Designing an antibody Fv against the HicB-like antitoxin of Saezia sanguinis

The chemical problem at this site is a surface that mixes positive charges, negative charges and nonpolar side chains across helices, strands and loops. A binder has to cover enough of it to hold on while compensating for every charged group it shields from water. The target is a HicB-like antitoxin domain-containing protein from Saezia sanguinis, and the sequence used may be only one domain of it. All structures and binding outcomes here are computed predictions, not measurements.

Target sequence: MKFPIRIRQEENELILDAVPAFAIVLNYRVLDTVRGQSVEEVEQKTKKLLSDTLHRFILADEYVGLPRMLSIYQKSELQVAEHNKIWTTVDIEVDDLALPVEQTSVTLPADLVKKLQAMASTIDSSVDMMLTVLLAHTRAEYKKD

Starting Fv: VH: EVQLVESGGGLVQPGGSLRLSCAASGFTFSRYAMSWVRQAPGKGLEWVSVIGVEGNTYYADSVKGRFTISRHNSKNTLYLQMNSLRAEDTAVYYCARMQDGGDVWGQGTTVTVSS VL: DIVMTQSPSFLSASVGDRVTITCRASQGDEDDLAWYQQKPGKAPKLLIYAADMLASGVPSRFSGSGSGTEFTLTISSLQPEDFATYYCQQRNSRPPFTFGQGTKLEIK

Co-folded model of the target and the binder:
């Protein structure tokens, strides 16, 4: 799953400037502390930060993020870049979450399978990762009941 | 079961100091950014401050240099130290956990700055 | 800072009416716009997040829309419990997280 991020160029370094896919309550308050000498270095540090955040929230049944991802991903692609800022992505997949995995098989209506694949493609994600965050979101909502 | 309870409000004179507390329960406090929002009598909502998971802090310009947000994760408590208080700081102060899907807000604590 | 301006500041309506409240941002950013309901003596309640996402437990008669600099909150069929003050807030990645000045919705 590719998460949009914005990186700002300062005099001597690149700095994580925005992570729209994550709410202000997740971990966005570390933005000015994620720094690097290349886009790739900032991307790698941001990927670890977000993967660790997702790991903790999924284990706690506290992750609520997939509906926001679909909305923000579409809108963020339309944002105009400033001169010293660039948009890029970090790619987080199931194995980046460092959670135990189990493979299983399910039988679903064919049209629903196609819709799941289309949704995953819209946010540039594997179906496995999209289902992981969808189930985590649903589990967090169910726990509130 | 998720709850935030503010305390420490009261009457203070201009130039005085006050420390607000917010007790959190029913969730893992250390995993969330926490905010203070205030509302003056008969006025709208004003964002005051936020503290992130890594302890990074941000303030509204109106309170910068006078207010200090802090947290104690093992006590599940958020704080707001308010110094050099002014009449315009008179408000109900809310602590909030702002999150996609749903916020948690306290009931608020009242701060009155008056001679 | 992004200044949020609500319109109208005051609205009178009847039960069953369709109500629309507008929020304008001084500049566009990430479209992370929230709508809140507040009743007298109570804390604000989140209705809408990310411009158009319905918050948990909020009735489906509430909806949000918009992007860039203009956002709307719509109540499709006003109920007696919907008379309150409504606020927009931009919650983009970087603070400040500014609120609109509010819209008071009263019974006609």
């Amino acid at each position: 799953m590719k998460f949009p991020i914005r990186i700002r160029q300062e005099e001597n370094e690149l700095i994580l400037d925005a992570v729209p896919a994550f709410a202000i309550v997740l971990n966005y308050r570390v933005l000015d502390t994620v720094r690097g000498q290349s886009v790739e270095e900032v991307e790698q540090k941001t990927k670890k930060l977000l993967s660790d955040t997702l790991h903790r929230f999924i284990l706690a049944d506290e992750y609520v993020g997939l509906p926001r991802m679909l909305s923000i991903y579409q809108k963020s692609e339309l944002q105009v870049a400033e001169h010293n800022k660039i948009w890029t992505t970090v790619d987080i997949e199931v194995d980046d979450l460092a959670l135990p995995v189990e493979q299983t098989s399910v039988t679903l209506p064919a049209d629903l399978v196609k819709k799941l694949q289309a949704m995953a493609s819209t946010i540039d994600s594997s179906v496995d990762m999209m289902l992981t965050v969808l189930l985590a979101h649903t589990r967090a909502e169910y726990k509130k009941d | 079961e998720v709850q935030l309870v503010e305390s420490g409000g009261g009457l203070v004179q201009p130039g005085g100091s006050l420390r607000l507390s917010c007790a959190a329960s029913g969730f893992t406090f250390s995993r969330y950014a926490m905010s203070w929002v205030r509302q003056a009598p008969g006025k709208g909502l004003e964002w005051v401050s936020v503290i992130g998971v890594e302890g990074n802090t941000y303030y509204a310009d109106s309170v910068k240099g006078r207010f200090t947000i802090s947290r104690h994760n093992s006590k599940n408590t958020l704080y707001l130290q308010m110094n050099s208080l002014r009449a315009e700081d008179t408000a109900v102060y809310y602590c909030a956990r702002m999150q996609d899907g749903g916020d948690v807000w306290g009931q608020g604590t009242t701060v009155t700055v008056s001679s | 800072d992004i200044v949020m301006t609500q319109s109208p500041s005051f609205l009178s309506a009847s039960v069953g009416d369709r109500v629309t409240i507008t929020c304008r941002a001084s500049q566009g950013d990430e479209d992370d716009l929230a709508w809140y309901q507040q009743k007298p003596g109570k804390a604000p309640k989140l209705l809408i997040y990310a411009a158009d996402m319905l918050a948990s437990g909020v009735p489906s008669r509430f909806s949000g829309s918009g992007s860039g600099t203009e956002f709307t909150l719509t109540i499709s069929s006003l109920q007696p419990e919907d008379f309150a003050t409504y606020y927009c807030q931009q919650r983009n990645s970087r603070p400040p997280f500014t609120f609109g000045q509010g819209t008071k919705l009263e019974i006609k």

Numbering runs sequentially along each chain and follows no antibody convention. Binder residues are labelled VH or VL, and unlabelled residues in a contact belong to the target. Each mutant is compared with the parent sequence, meaning the best design up to that point.

The first mutant changes VL arginine 91 to leucine in CDR-L3, where the arginine only grazes the target's Ile24. This variant is predicted to lose affinity, and the parent sequence stays. The mutant has no reliable docked structure, so the leucine's contacts are unknown. A nonpolar residue looks like a natural partner for isoleucine, and the parent's faint contact does not explain the loss.

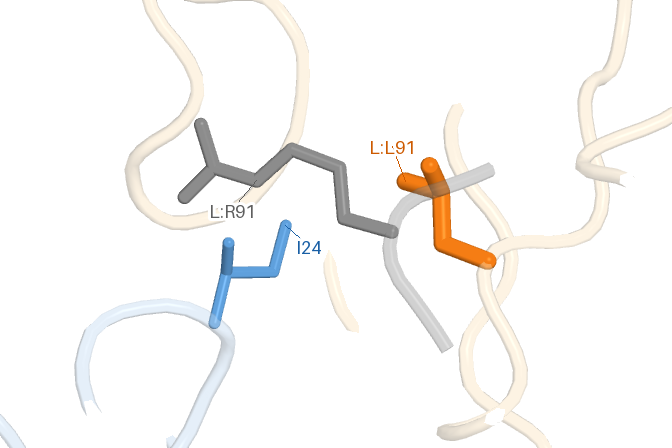
VL arginine 91 to leucine beside Ile24, with the old side chain gray, the new one orange and the target blue. Only one of the repeated predictions is pictured each time, with dashes for its possible hydrogen bonds; the text counts only contacts that most of the models share.

Also in CDR-L3, VL arginine 94 is changed to glycine. The arginine rests against Asp17 and forms salt bridges with the target's Asp17 and Asp32, although it also lies near the positive Arg8. Relative to the parent sequence, the mutation greatly weakens the predicted association and is dropped. The model cannot place this mutant with confidence. Glycine offers the aspartates no charge and loosens the loop, which probably outweighs any relief from repulsion by Arg8.

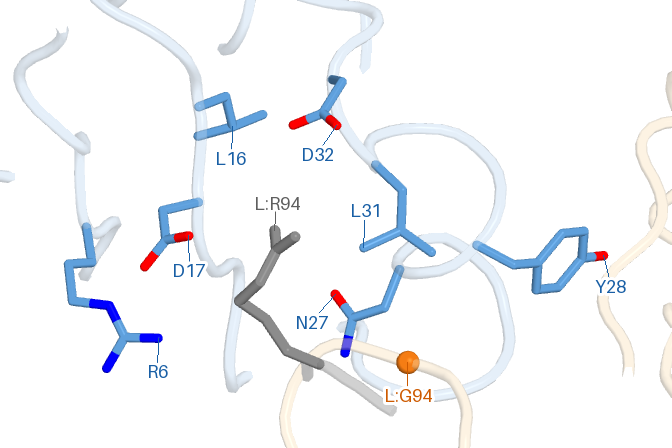
VL arginine 94 to glycine, with target residues including Asp17, Tyr28 and Asp32.

In CDR-H3, VH aspartate 100 is changed to glycine. The aspartate lies against Arg68 in a target helix and forms a salt bridge with it. The mutation appears to impair binding in the model and is not kept. No dependable complex emerges, but the likely cost is the missing carboxylate, which would leave Arg68 with one less acidic partner.

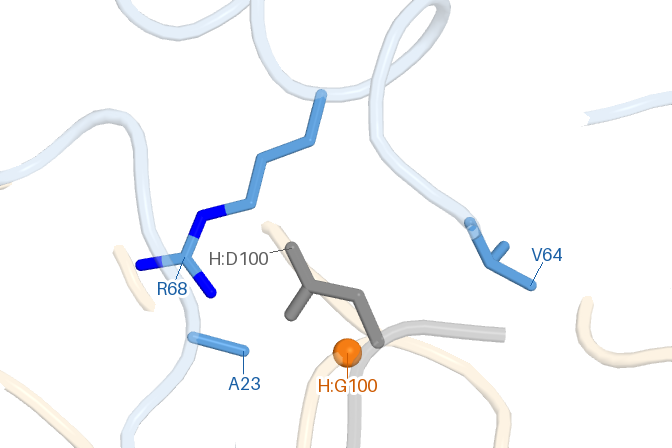
VH aspartate 100 to glycine, superimposed on the parent complex, with Ala23, Val64 and Arg68.

The next mutation is VL tyrosine 49 to arginine, at a framework position that brushes Pro67 and Arg68. Its predicted effect is to weaken binding, so the tyrosine stays. The mutant's placement is uncertain. Adding a positive charge beside Arg68 may be unfavorable, and so may giving up the aromatic ring.

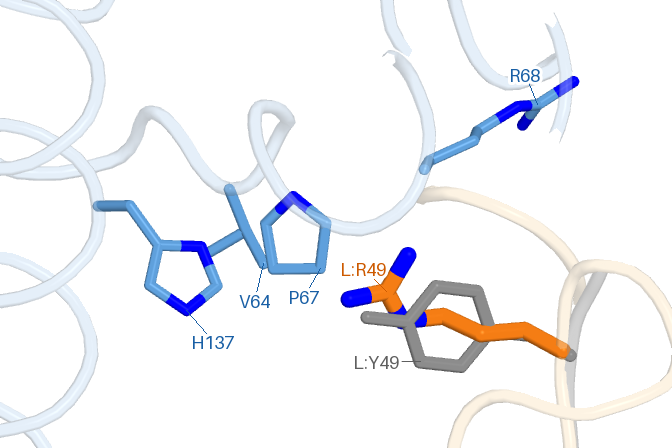
VL tyrosine 49 to arginine, superimposed on the parent complex, with Val64, Pro67 and Arg68.

Another mutant changes VH aspartate 100 to alanine, at the position that touches and pairs with Arg68. This variant is expected to lose a great deal of affinity and is set aside. Again there is no trustworthy structure. Alanine adds less backbone freedom than glycine, so the two results together point to the lost acid more than to a floppy loop. The contacts do not explain why alanine fares worse.

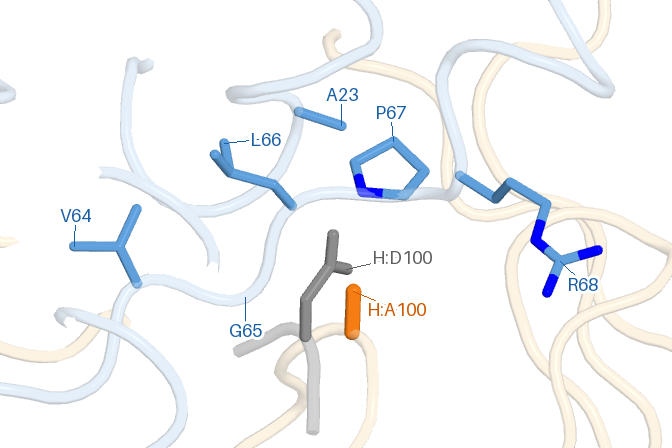
VH aspartate 100 to alanine, with Ala23, Val64, Pro67 and Arg68 among the target residues shown.

In CDR-L2, VL methionine 53 is changed to leucine. The methionine sits against Pro67. Relative to the parent sequence, the mutation strengthens the predicted association, and this mutant becomes the new parent. Leucine keeps the Pro67 contact and adds Ser71, while elsewhere VL Arg94 no longer rests against Asp17. A branched side chain with fewer rotatable bonds probably fits this helix face more snugly and gives up less freedom on binding.

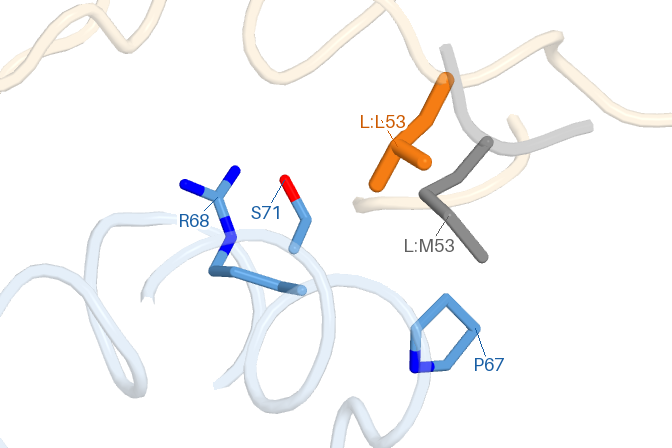
VL methionine 53 to leucine, with Pro67, Arg68 and Ser71.

With VL Leu53 in place, VH methionine 98 is changed to glutamate in CDR-H3. The methionine lies against Ile24. The mutation appears to impair modelled binding severely and is discarded. The Fv shifts on the target, the glutamate only skims Ile24, and VL Arg91 loses its own contact with that residue. VL Arg94 gains a hydrogen bond to the Asp17 backbone, evidently too little to compensate. A carboxylate is costly to strip of water, and an isoleucine probably offers it nothing in return.

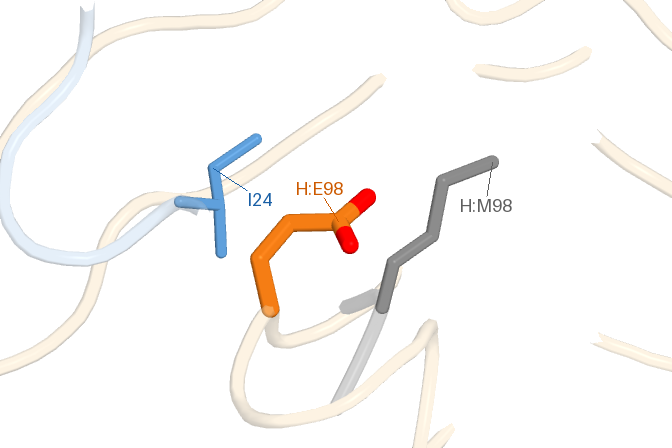
VH methionine 98 to glutamate beside Ile24.

Back in the framework, VL tyrosine 49 is changed to serine. In the current parent the tyrosine lightly touches Tyr63, Pro67 and Arg68. The computed effect is to weaken binding sharply, and the mutation is not kept. This mutant also lacks a reliable complex. Serine is neutral, so charge repulsion cannot account for both replacements at this position. Both remove the ring, which may support the neighboring loops or fill space in a way its light contacts understate.

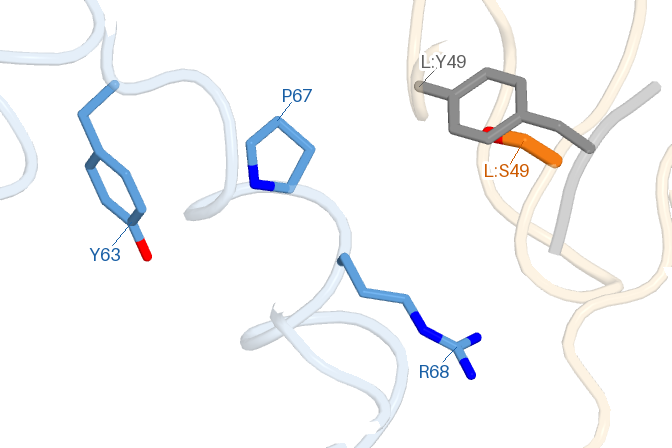
VL tyrosine 49 to serine, with Tyr63, Pro67 and Arg68.

VH aspartate 100 to glutamine comes next. Here the aspartate contacts Tyr63 and keeps its salt bridge with Arg68. The variant is predicted to lose much of its affinity, leaving the parent sequence unchanged. The Fv docks differently, and the glutamine makes only glancing contact with Pro20, Ala21, Tyr63 and Gly65, without engaging Arg68. An amide can form hydrogen bonds, but polarity without charge seems insufficient here.

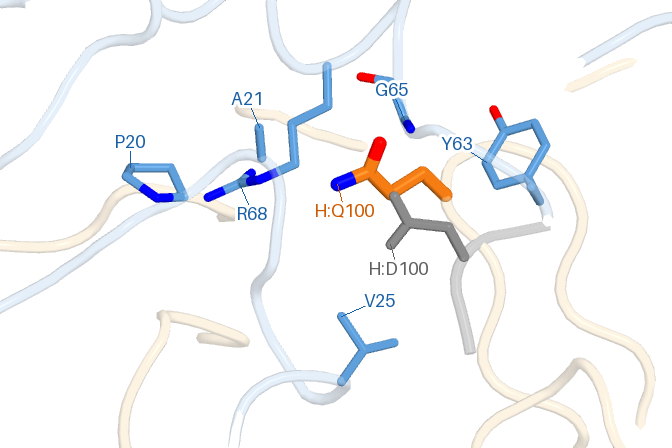
VH aspartate 100 to glutamine, with target residues including Pro20, Ala21, Tyr63, Gly65 and Arg68.

In CDR-H1, VH arginine 31 is changed to leucine. In the parent, the arginine lies against Glu62 and forms a salt bridge with it. Relative to the parent sequence, the mutation greatly strengthens the predicted association, and it is carried forward with VL Leu53. The leucine nestles against Arg56, Phe57 and Glu62. VH Tyr32 gains contact with Phe57 and a hydrogen bond to Glu62, and VH Tyr58 gains a hydrogen bond to the Arg29 backbone.

The likely reason is that leucine suits the Phe57 ring and the hydrocarbon portions of its charged neighbors. The mutation also removes a positive charge that sat close to Arg56 in the starting complex. An exposed salt bridge can be worth less than good nonpolar contact, especially when another residue takes over the polar partner.

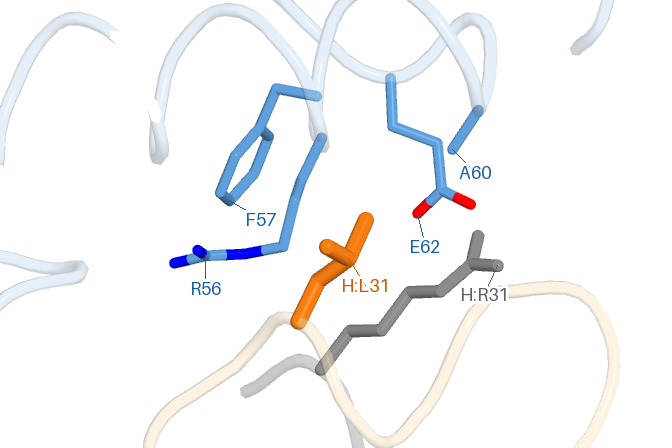
VH arginine 31 to leucine, with Arg56, Phe57, Ala60 and Glu62.

On this two-leucine parent, VH glutamine 99 is changed to glutamate in CDR-H3. The glutamine rests against Val64. The mutation appears to impair predicted binding and is dropped. The glutamate leaves Val64 and only brushes Ile24. New contacts form between VH Thr28 and Glu62, VH Val53 and Arg29, and VL Ser93 and Asn27. However, VH Asn56 loses its hydrogen bond to Asn27, and VH Tyr58 loses both its Tyr28 contact and its bond to the Arg29 backbone. Since the two side chains are nearly the same shape, charge in a nonpolar setting is the probable cause.

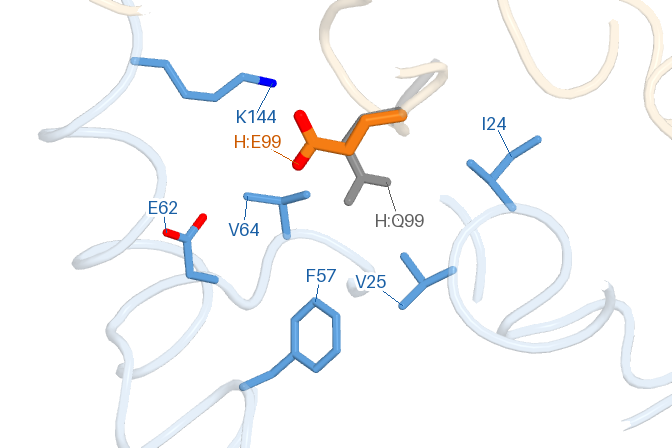
VH glutamine 99 to glutamate, with Ile24, Val25, Phe57, Glu62 and Val64 among the target residues shown.

In CDR-H1, VH threonine 28 is changed to arginine. The threonine hydrogen bonds to Glu62 through both its backbone and its side chain. The predicted effect is to weaken binding, and the threonine is retained. The arginine lies against Ala60 and Glu62 but makes neither those hydrogen bonds nor a salt bridge, and VH Gln99 loses Val64. A short, well-placed hydroxyl apparently serves Glu62 better than a long side chain of opposite charge.

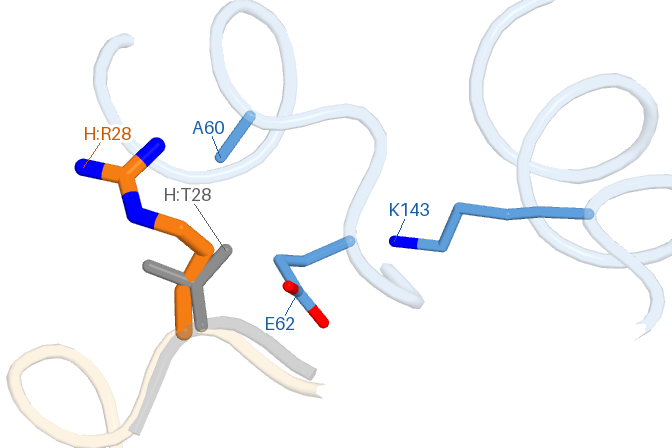
VH threonine 28 to arginine, with Ala60, Glu62 and Lys143.

Another mutant changes VH leucine 31 to tyrosine, where the leucine touches Arg56, Phe57 and Glu62. This variant is expected to lose affinity and does not replace the parent sequence. Tyrosine touches the same residues, so the local contacts do not explain the difference. Farther away, VL Ser93 loses its hydrogen bond to the Val19 backbone, and VL Asp31 comes near the similarly charged Glu77. The bulkier ring may seat the whole Fv a little differently.

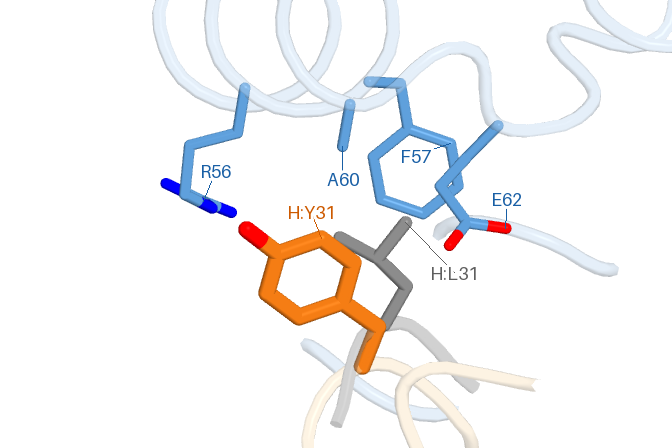
VH leucine 31 to tyrosine, with Arg56, Phe57, Ala60 and Glu62.

In CDR-L1, VL aspartate 31 is changed to glutamate. The aspartate makes only marginal contact with Leu78. Relative to the parent sequence, the mutation weakens the computed association and is not kept. The longer side chain brings its negative charge close to Glu77, which probably repels it. The hydrogen bonds from VH Asn56 to Asn27 and from VH Tyr58 to the Arg29 backbone also disappear.

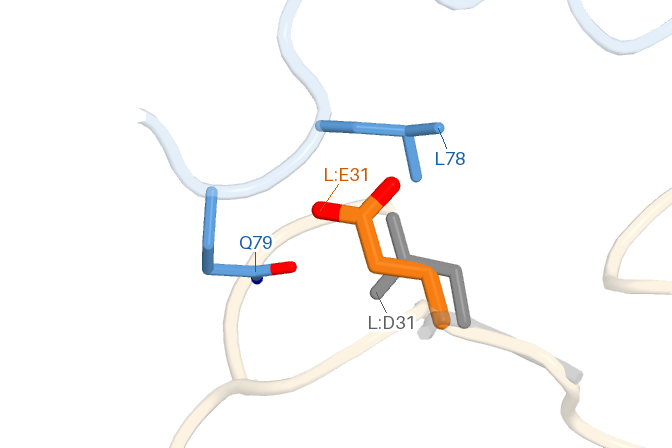
VL aspartate 31 to glutamate, with Leu78 and Gln79.

In CDR-H2, VH tyrosine 58 is changed to methionine. The tyrosine lies across Tyr28 and Arg29 and hydrogen bonds to the Arg29 backbone. The mutation appears to impair binding in the model, so the tyrosine stays. Methionine keeps only the Tyr28 contact, and VH Gln99 again loses Val64. The position seems to use both the broad ring and the hydroxyl of tyrosine, and methionine supplies neither.

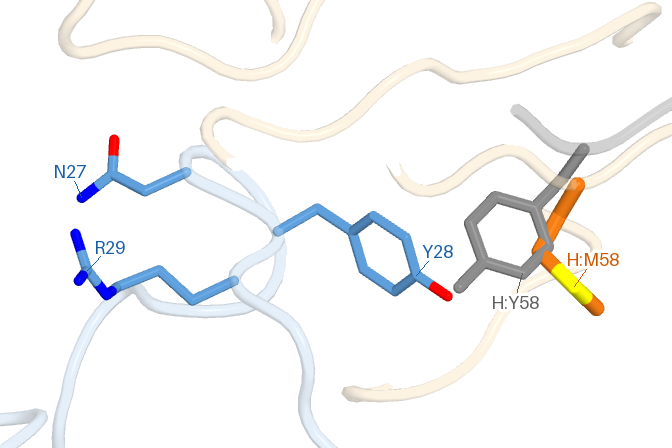
VH tyrosine 58 to methionine, with Asn27, Tyr28 and Arg29.

VH aspartate 100 is next changed to glutamate. The aspartate sits against Arg68 and forms its salt bridge there. The predicted effect is to weaken binding, and the aspartate is kept. Glutamate preserves both interactions with Arg68, but CDR-H2 changes its hold. VH Asn56 gains Val30 while losing its hydrogen bond to Asn27, and VH Tyr58 loses Arg29 altogether. The extra methylene may force an adjustment that is paid for elsewhere. Taken with glycine, alanine and glutamine, this suggests that both charge and length matter.

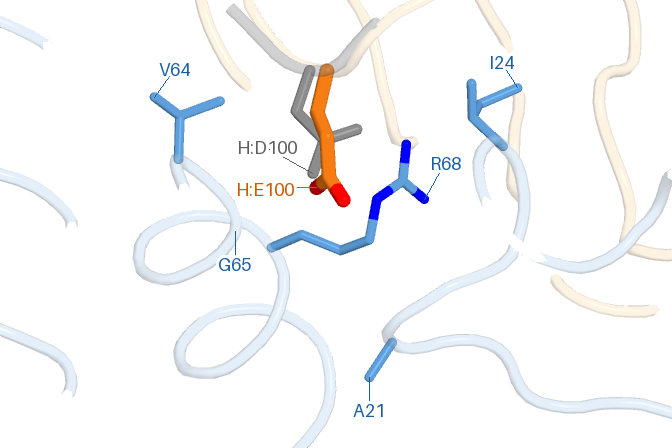
VH aspartate 100 to glutamate, with target residues including Ile24, Val64 and Arg68.

In CDR-H1, VH leucine 31 is changed to proline, replacing the side chain that contacts Arg56, Phe57 and Glu62. The variant is predicted to suffer a large loss of affinity and is discarded. Proline reaches only Phe57, and VH Thr28 loses both hydrogen bonds to Glu62. Its ring is probably too short to cover the patch and may distort the loop, so nonpolar character alone does not seem enough.

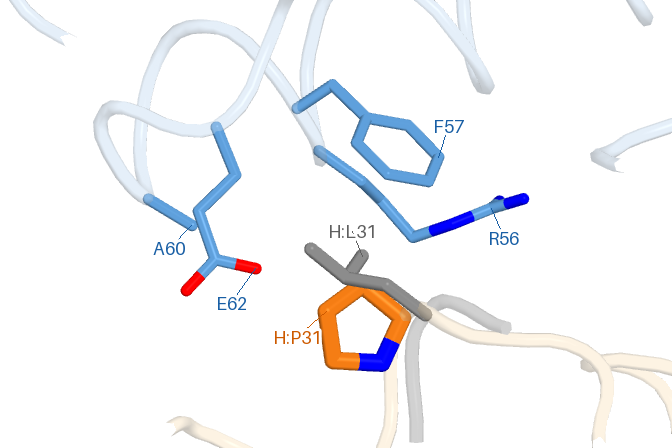
VH leucine 31 to proline, with Arg56, Phe57, Ala60 and Glu62.

The best design overall carries two mutations, VL methionine 53 to leucine and VH arginine 31 to leucine. Its predicted binding is far better than that of the starting Fv, and its interface is modelled with confidence.

Final Fv: VH: EVQLVESGGGLVQPGGSLRLSCAASGFTFSLYAMSWVRQAPGKGLEWVSVIGVEGNTYYADSVKGRFTISRHNSKNTLYLQMNSLRAEDTAVYYCARMQDGGDVWGQGTTVTVSS VL: DIVMTQSPSFLSASVGDRVTITCRASQGDEDDLAWYQQKPGKAPKLLIYAADLLASGVPSRFSGSGSGTEFTLTISSLQPEDFATYYCQQRNSRPPFTFGQGTKLEIK

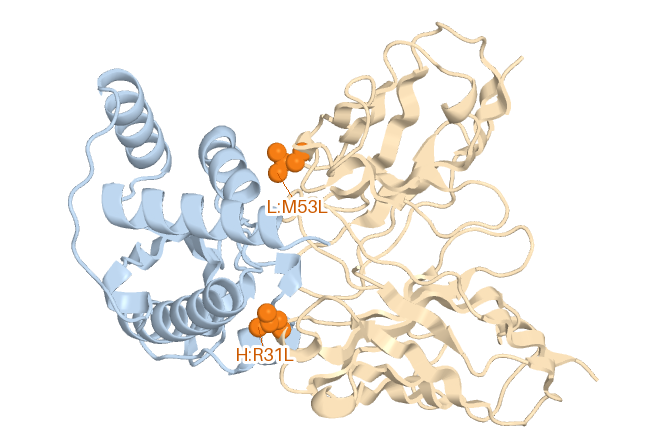
The whole final complex, with the target pale blue, the binder pale orange and the side chains that differ from the start as orange spheres.

Against this target, the predictions favor medium-sized nonpolar side chains at three places: VH Leu31 against Arg56 and Phe57, VL Leu53 against Pro67, Arg68 and Ser71, and VH Met98 against Ile24. They favor a short acid at VH 100 for Arg68 and an arginine at VL 94 for the target's Asp32. Neutral polar residues complete the fit, with VH Thr28 and VH Tyr32 bonding to Glu62, VH Tyr58 covering Tyr28 and Arg29, and VH Gln99 against Val64. VL Tyr49 and VL Arg91 are also worth keeping, although their contacts do not fully explain why. VL Asp29, VL Asp32 and VL Asp52 pair with Arg6, Arg68 and Lys75 respectively, but no mutant tests them.

The predictions disfavor new acids facing Ile24 or Val64, a longer acid reaching toward Glu77, any tested replacement of VH Asp100, and arginine, tyrosine or proline in place of VH Leu31. They favor designs that meet these local needs while preserving the hydrogen bonds to Asn27, Arg29 and Glu62.